Researcher: The target is ribosome-binding factor A from Novosphingobium aromaticivorans.

Target sequence: MAKQQTSPETRSVRLLKVGEQVRHILSELLARQEVHDDVLSAHTVSVTEVRMSPDLRHATVFIKALLGEDEDLVLKALRTNTAFFQREVAQRLRLKYAARLKFLADESFDVASKIETLLADPKVQRDLRDQESDG

Starting minibinder sequence: SSDEKYDRLARAIRSLSDAELERLARALRRPSERAIRRVDTDEPLARRYVRALLAPFRDKSPEARRKFARLRRFLSALVRREQARRLRQ

Structure prediction before any mutation:
């Protein structure tokens, strides 16, 4: 695909790329324990997604603590160290503006069971059976 | 567990071809019965979740609409994360 013009799709790919770069940087900082914080050192924390604003000035960082353990405490520790993370991201990406980071719990893991309940609904099961005739 | 169920679907999304993943992304951005049906994948778990997106075309209740919105947001997150992972190559 040619990406020679700025279009909504091209801007979406750029936002995904920058978000993935930020995700990778944050994951590396946590894995190498470059943040000197006892809570963050004591927990396994995954950065599952980083969603960039269109102007690249804000980044929403979704995290998951292993098995959800002490997730509120982990979020508090991440927020306490926000200035450190923002500085490291800005240095490594060389973006025109240092993005402001907001840390949130990743709700997708909690939703997974609720979606299974949706799929067990008799109305949904009927729709699934009806659609199998397509194949 | 919820984590195990998440991981199974994430792996199923990861197994989609680039074409299947792009069709799914398009269907989630602009849902229609036709667009959802065009996500023609042989991966059984992904197919099950994608076909569940068709439910609001038969059930217009507020409850069905809320369930659809939740499913759509959930799948959209998994698709975005897989698209991002592939860009990392």

Modeller: All structures and outcomes here are computed predictions, not experimental measurements.

Researcher: What does P56L do in the binder's fourth helix?

Modeller: It is predicted to improve binding greatly, and this candidate becomes the parent for subsequent mutations. Proline has no stable target contact, whereas leucine rests against the target's Leu118 and Val124. Covering these nonpolar residues and removing a helix-straining proline may both help. The pose also shifts, and binder Arg58 loses its salt bridge to target Asp127.

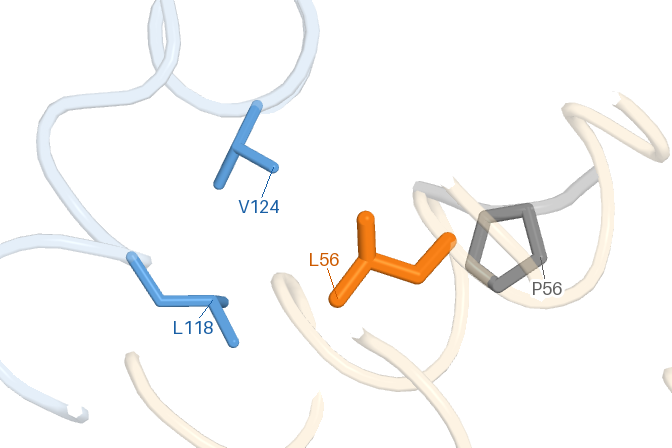
P56L, with the old side chain gray, the new one orange, and target Leu118 and Val124 blue. In every panel, a dashed line is a polar contact in that particular model; the description keeps to bonds found in a majority of the models.

Researcher: And R81D, in helix 5?

Modeller: The calculation strongly disfavors it. Arginine forms salt bridges with target Glu49 and Asp106, and with aspartate the binder cannot be placed reliably. Those acidic residues probably repel the new negative charge.

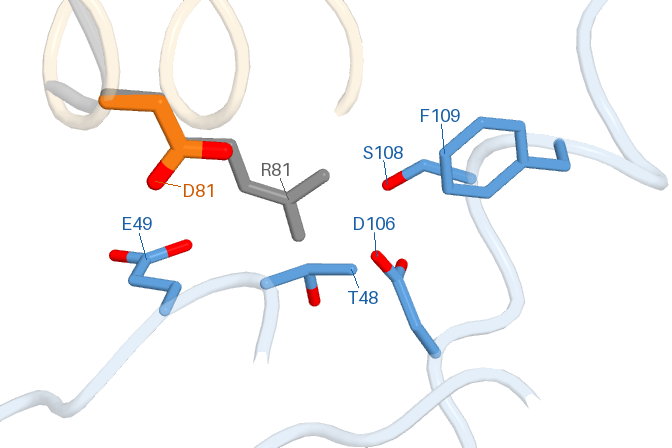
R81D overlaid on the parent's pose, near target Glu49 and Asp106.

Researcher: What about R80P, next door?

Modeller: It is predicted to be highly deleterious. Arg80 touches target Leu16 and pairs with Glu49, while the proline candidate has no dependable pose. Proline removes the charge and likely distorts the helix.

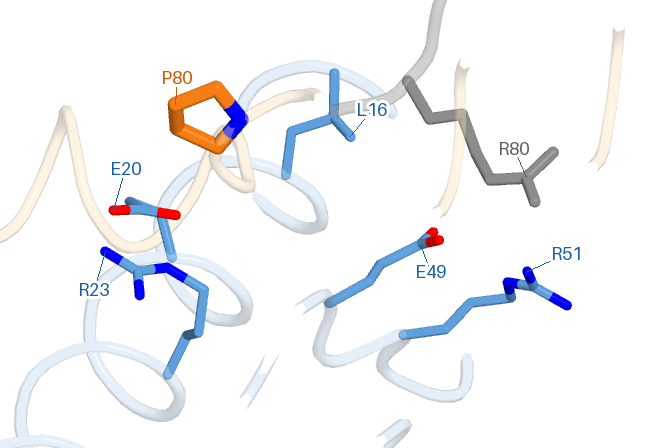
R80P overlaid on the parent's pose, near target Leu16, Glu49 and Arg51.

Researcher: How does K5I fare in helix 1?

Modeller: It is far inferior by the score. Isoleucine keeps lysine's contacts with target Ser113 and Glu116 and adds Ala112, but binder Ser2 loses its hydrogen bonds to the target backbone. A flexible, positive side chain may better suit the acidic neighbor.

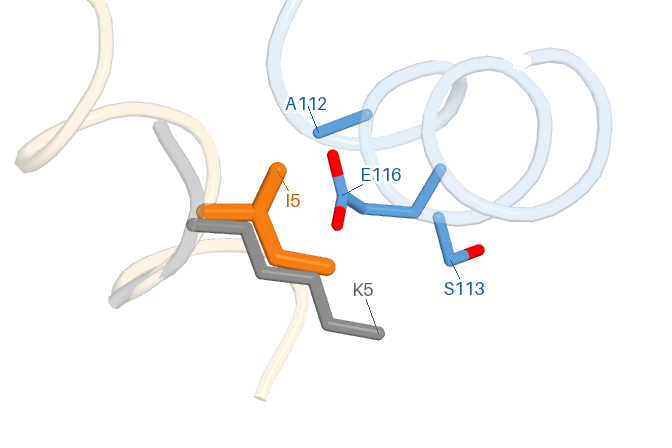
K5I beside target Ala112, Ser113 and Glu116.

Researcher: What happens with K67L in helix 5?

Modeller: It is computed to be unfavorable. Leucine preserves the contact with target Leu118 but gives up the salt bridge to Asp121, suggesting that lysine's charged tip matters alongside its hydrocarbon stem.

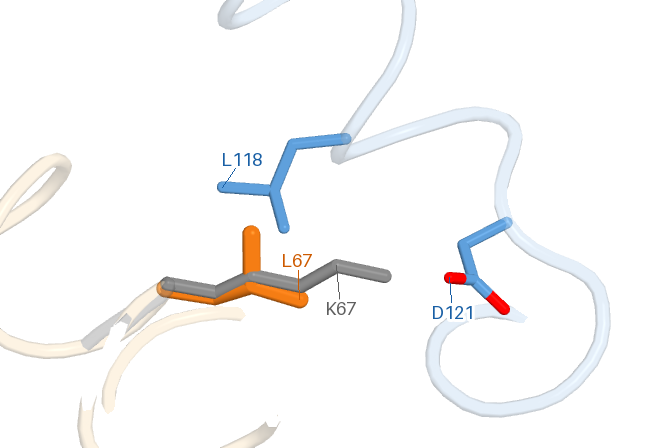
K67L beside target Leu118 and Asp121.

Researcher: And S2A, at the start of helix 1?

Modeller: It is predicted to impair binding severely. Serine hydrogen-bonds to target Ser113 and the backbone of Phe109, whereas alanine merely touches Ser113. The missing hydroxyl is a plausible cause.

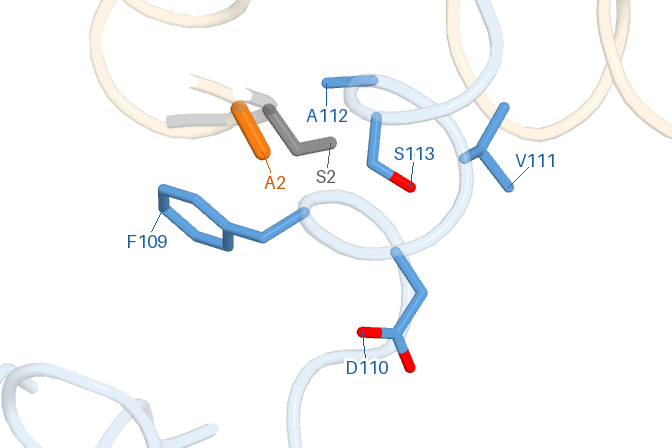
S2A near target Phe109 and Ser113.

Researcher: What does R70A do in helix 5?

Modeller: The calculation favors it, so it is carried forward. Arginine lies against target Ile115, which alanine only grazes. Elsewhere, binder Arg8 gains a salt bridge to target Glu116 and binder Arg81 a hydrogen bond to target Ser108, though binder Leu71 loses contact with Ile115. The benefit may therefore be indirect.

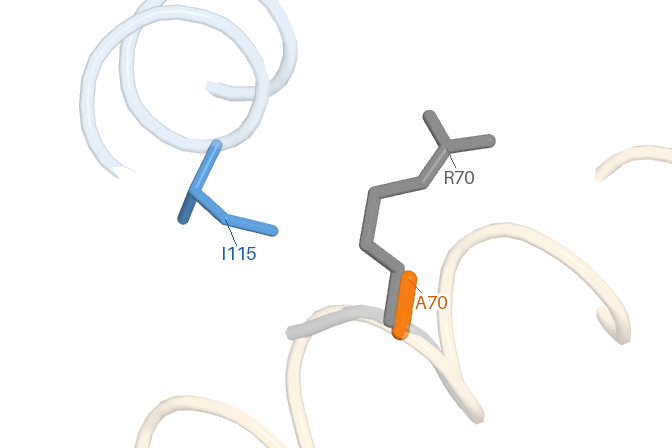
R70A beside target Ile115.

Researcher: And A84E, further along that helix?

Modeller: It is computed to be very unfavorable. Alanine just brushes target Leu16 and Glu20, and glutamate leaves no reliable pose. Added bulk and negative charge near Glu20 could both contribute.

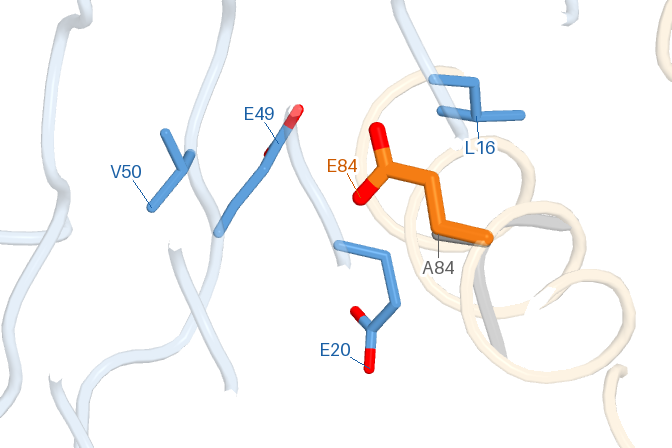
A84E overlaid on the parent's pose, near target Leu16, Glu20 and Glu49.

Researcher: Back in helix 1, what about K5F?

Modeller: This mutation is strongly disfavored by the calculation. In the current parent, Lys5 touches target Ser113 and forms a salt bridge with Glu116; with phenylalanine, the binder's placement becomes uncertain. Together with isoleucine, this suggests that hydrophobic bulk cannot replace lysine here.

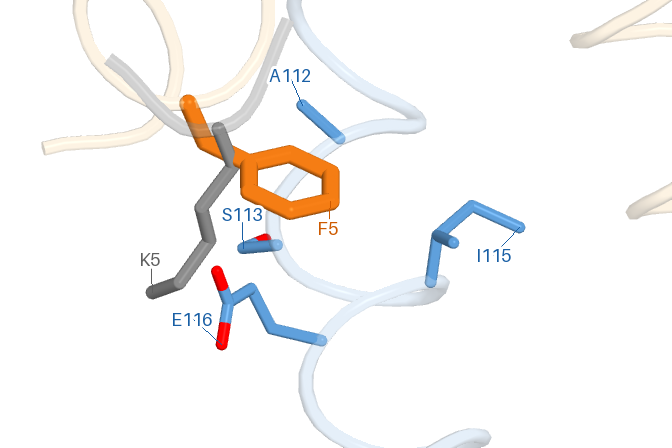
K5F near target Ser113 and Glu116.

Researcher: How does A52S compare, in helix 4?

Modeller: It is inferior by the score. Alanine lightly contacts target Leu119 and Val124. Serine sits more firmly against Leu119, while binder Arg51 loses contact with target Leu128. A hydroxyl may be poorly accommodated on this nonpolar surface.

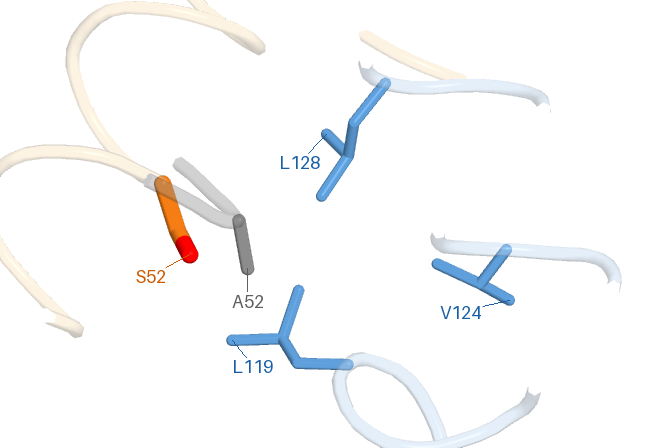
A52S near target Leu119, Val124 and Leu128.

Researcher: What comes of Y6W in helix 1?

Modeller: It is predicted to impair binding greatly. Tyrosine fits against target Ser108 and Phe109, but tryptophan yields no trustworthy arrangement of the complex. Its larger ring system may not fit.

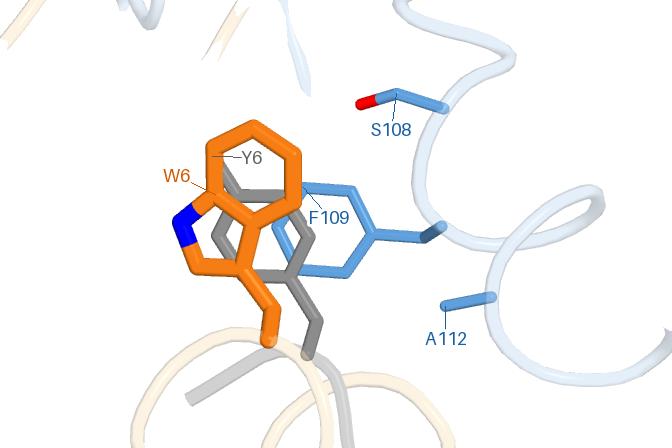
Y6W beside target Ser108, Phe109 and Ala112.

Researcher: And R88D, near the end of helix 5?

Modeller: That candidate is far inferior by the score. Arginine contacts target Glu20 and hydrogen-bonds to His24, despite the target's nearby Arg23. Aspartate leaves the pose unresolved, perhaps because it is shorter and repels Glu20.

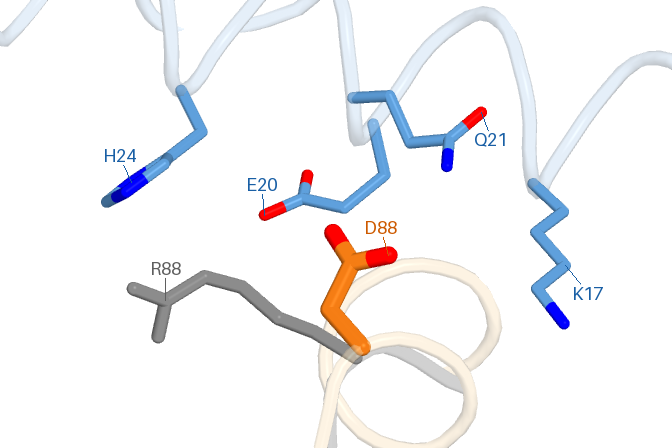
R88D overlaid on the parent's pose, near target Glu20 and His24.

Researcher: What does L9H do in helix 1?

Modeller: It is predicted to be highly beneficial and joins the parent. Leucine makes no persistent target contact, while histidine touches and hydrogen-bonds to target Glu116, plausibly giving that carboxylate a useful polar partner. Binder Leu71 also gains contact with target Ile115 and Leu118. Binder Ser2 loses its bonds to the target backbone, so those appear dispensable here.

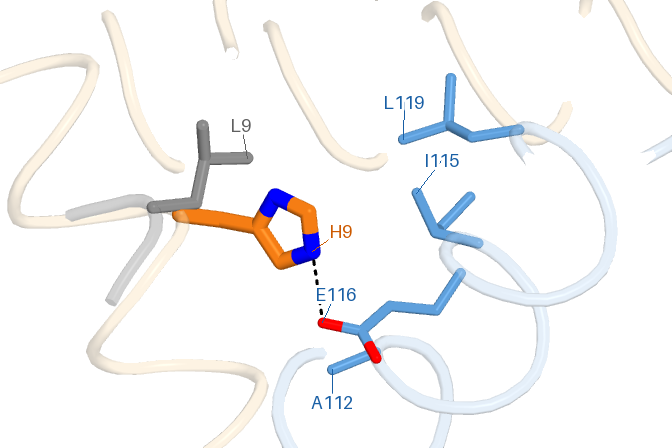
L9H near target Ile115, Glu116 and Leu119.

Researcher: And H9V at that same position?

Modeller: The calculation disfavors it heavily. Valine, like the earlier leucine, has no lasting hold on the target, and its side chain cannot hydrogen-bond to target Glu116. This supports a polar role for histidine.

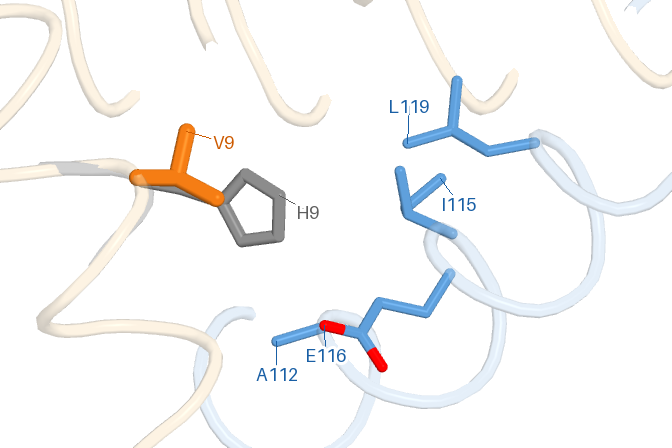
H9V near target Ile115, Glu116 and Leu119.

Researcher: What about Y49M in helix 4?

Modeller: It is computed to be highly unfavorable. Both side chains contact target Leu119, but binder His9 loses its hydrogen bond to target Glu116. Tyrosine may help hold that neighboring interaction in place.

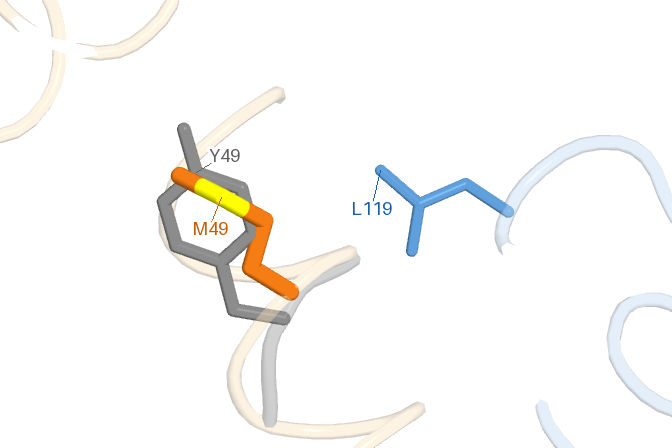
Y49M beside target Leu119.

Researcher: How does R81N fare in helix 5?

Modeller: It is predicted to be severely deleterious. Asparagine cannot reproduce arginine's salt bridges to target Glu49 and Asp106, and no convincing pose emerges. Since neutral and acidic replacements both suffer, the position seems to need positive charge and reach.

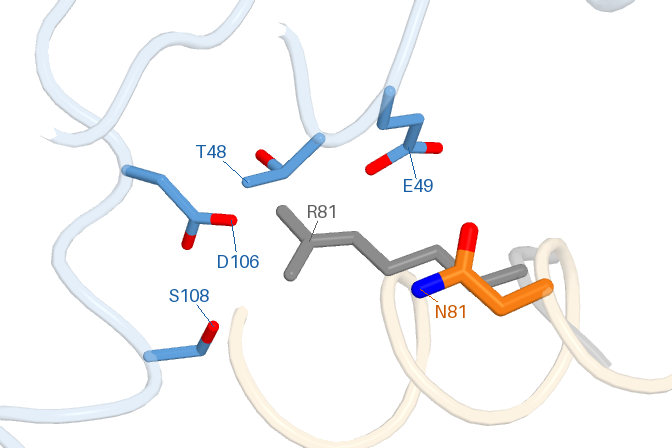
R81N near target Glu49 and Asp106.

Researcher: And L71F, in the same helix?

Modeller: It is disfavored by the calculation. Phenylalanine retains leucine's contacts with target Ile115 and Leu118 and adds Leu119. The contacts alone do not explain the decline.

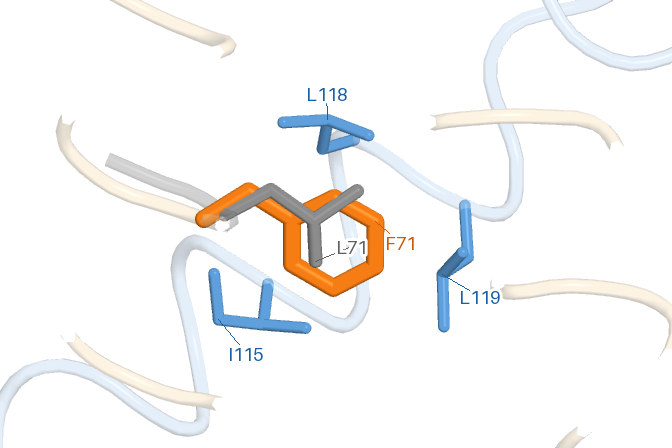
L71F beside target Ile115, Leu118 and Leu119.

Researcher: What happens with A84R, also in helix 5?

Modeller: By the score, it is far inferior. Where alanine skims target Leu16 and Glu20, arginine presses against Leu16 and forms a salt bridge with Glu49, while binder Ala52 loses contact with target Val124. With glutamate also disfavored, small size may matter more here than charge.

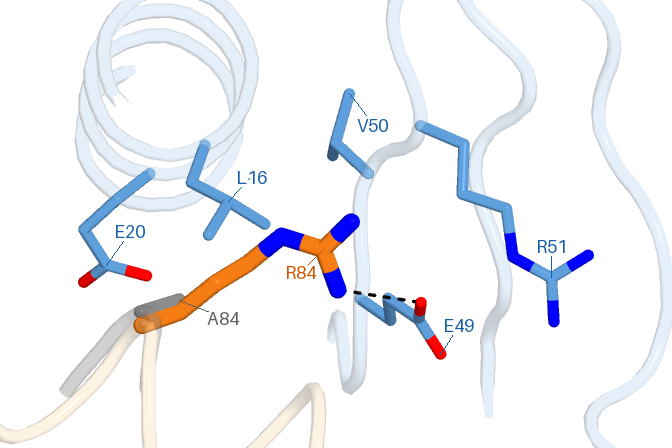
A84R near target Leu16, Glu20 and Glu49.

Researcher: And Y6S in helix 1?

Modeller: It is predicted to impair binding sharply. Serine scarcely reaches target Ser108 and Phe109, where tyrosine rests, and binder Asp3 loses its salt bridge to target Lys64. Given the tryptophan result, tyrosine appears well sized for this spot.

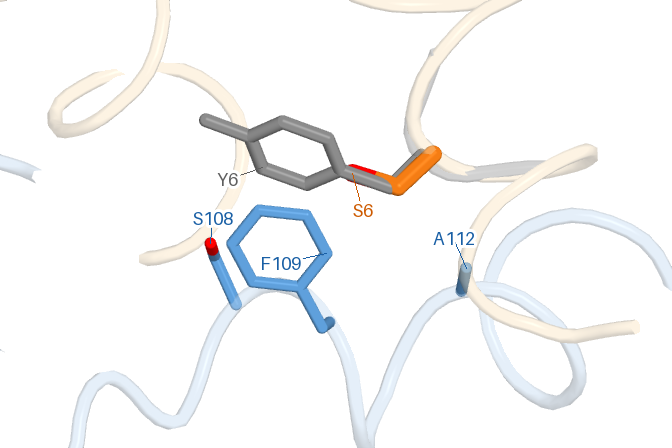
Y6S beside target Ser108, Phe109 and Ala112.

Researcher: Which candidate is best overall?

Modeller: The one carrying P56L, R70A and L9H. It is far superior to the start by the score, and its interface is predicted with confidence.

Final sequence: SSDEKYDRHARAIRSLSDAELERLARALRRPSERAIRRVDTDEPLARRYVRALLALFRDKSPEARRKFAALRRFLSALVRREQARRLRQ

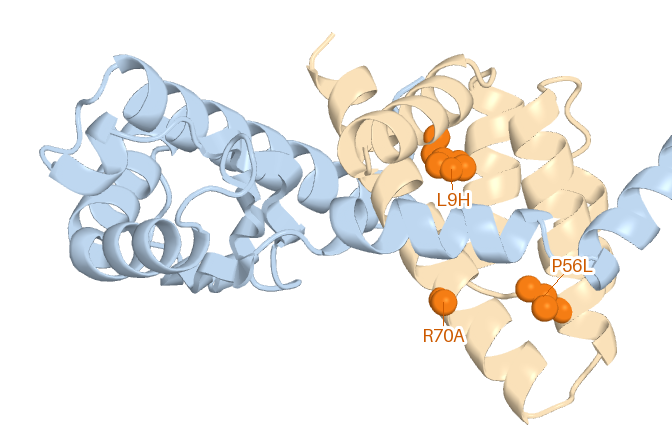
The final complex, with the target pale blue, the binder pale orange, and the side chains from L9H, P56L and R70A as orange spheres.

Researcher: What does this target want from a binder?

Modeller: The predictions favor nonpolar cover for the target's Ile115, Leu118, Leu119 and Val124, supplied by binder Tyr49, Ala52, Leu56, Leu71 and the unvaried Phe74. They also favor tyrosine at binder position 6, against target Ser108 and Phe109.

Around that patch, they favor polar partners for the target's acidic residues: binder His9 and Lys5 for Glu116, binder Lys67 for Asp121, binder Arg80 and Arg81 for Glu49, with Arg81 also reaching Asp106, and binder Arg88 for Glu20. Among the residues compared, serine is preferred at binder position 2 and alanine at 70 and 84.

The predictions argue against removing or reversing those positive charges, placing proline in the contacting helices, putting a nonpolar residue at binder position 5 or 9, or resizing its Tyr6. Extra contact alone is not enough, as L71F and A84R both add some and are still disfavored.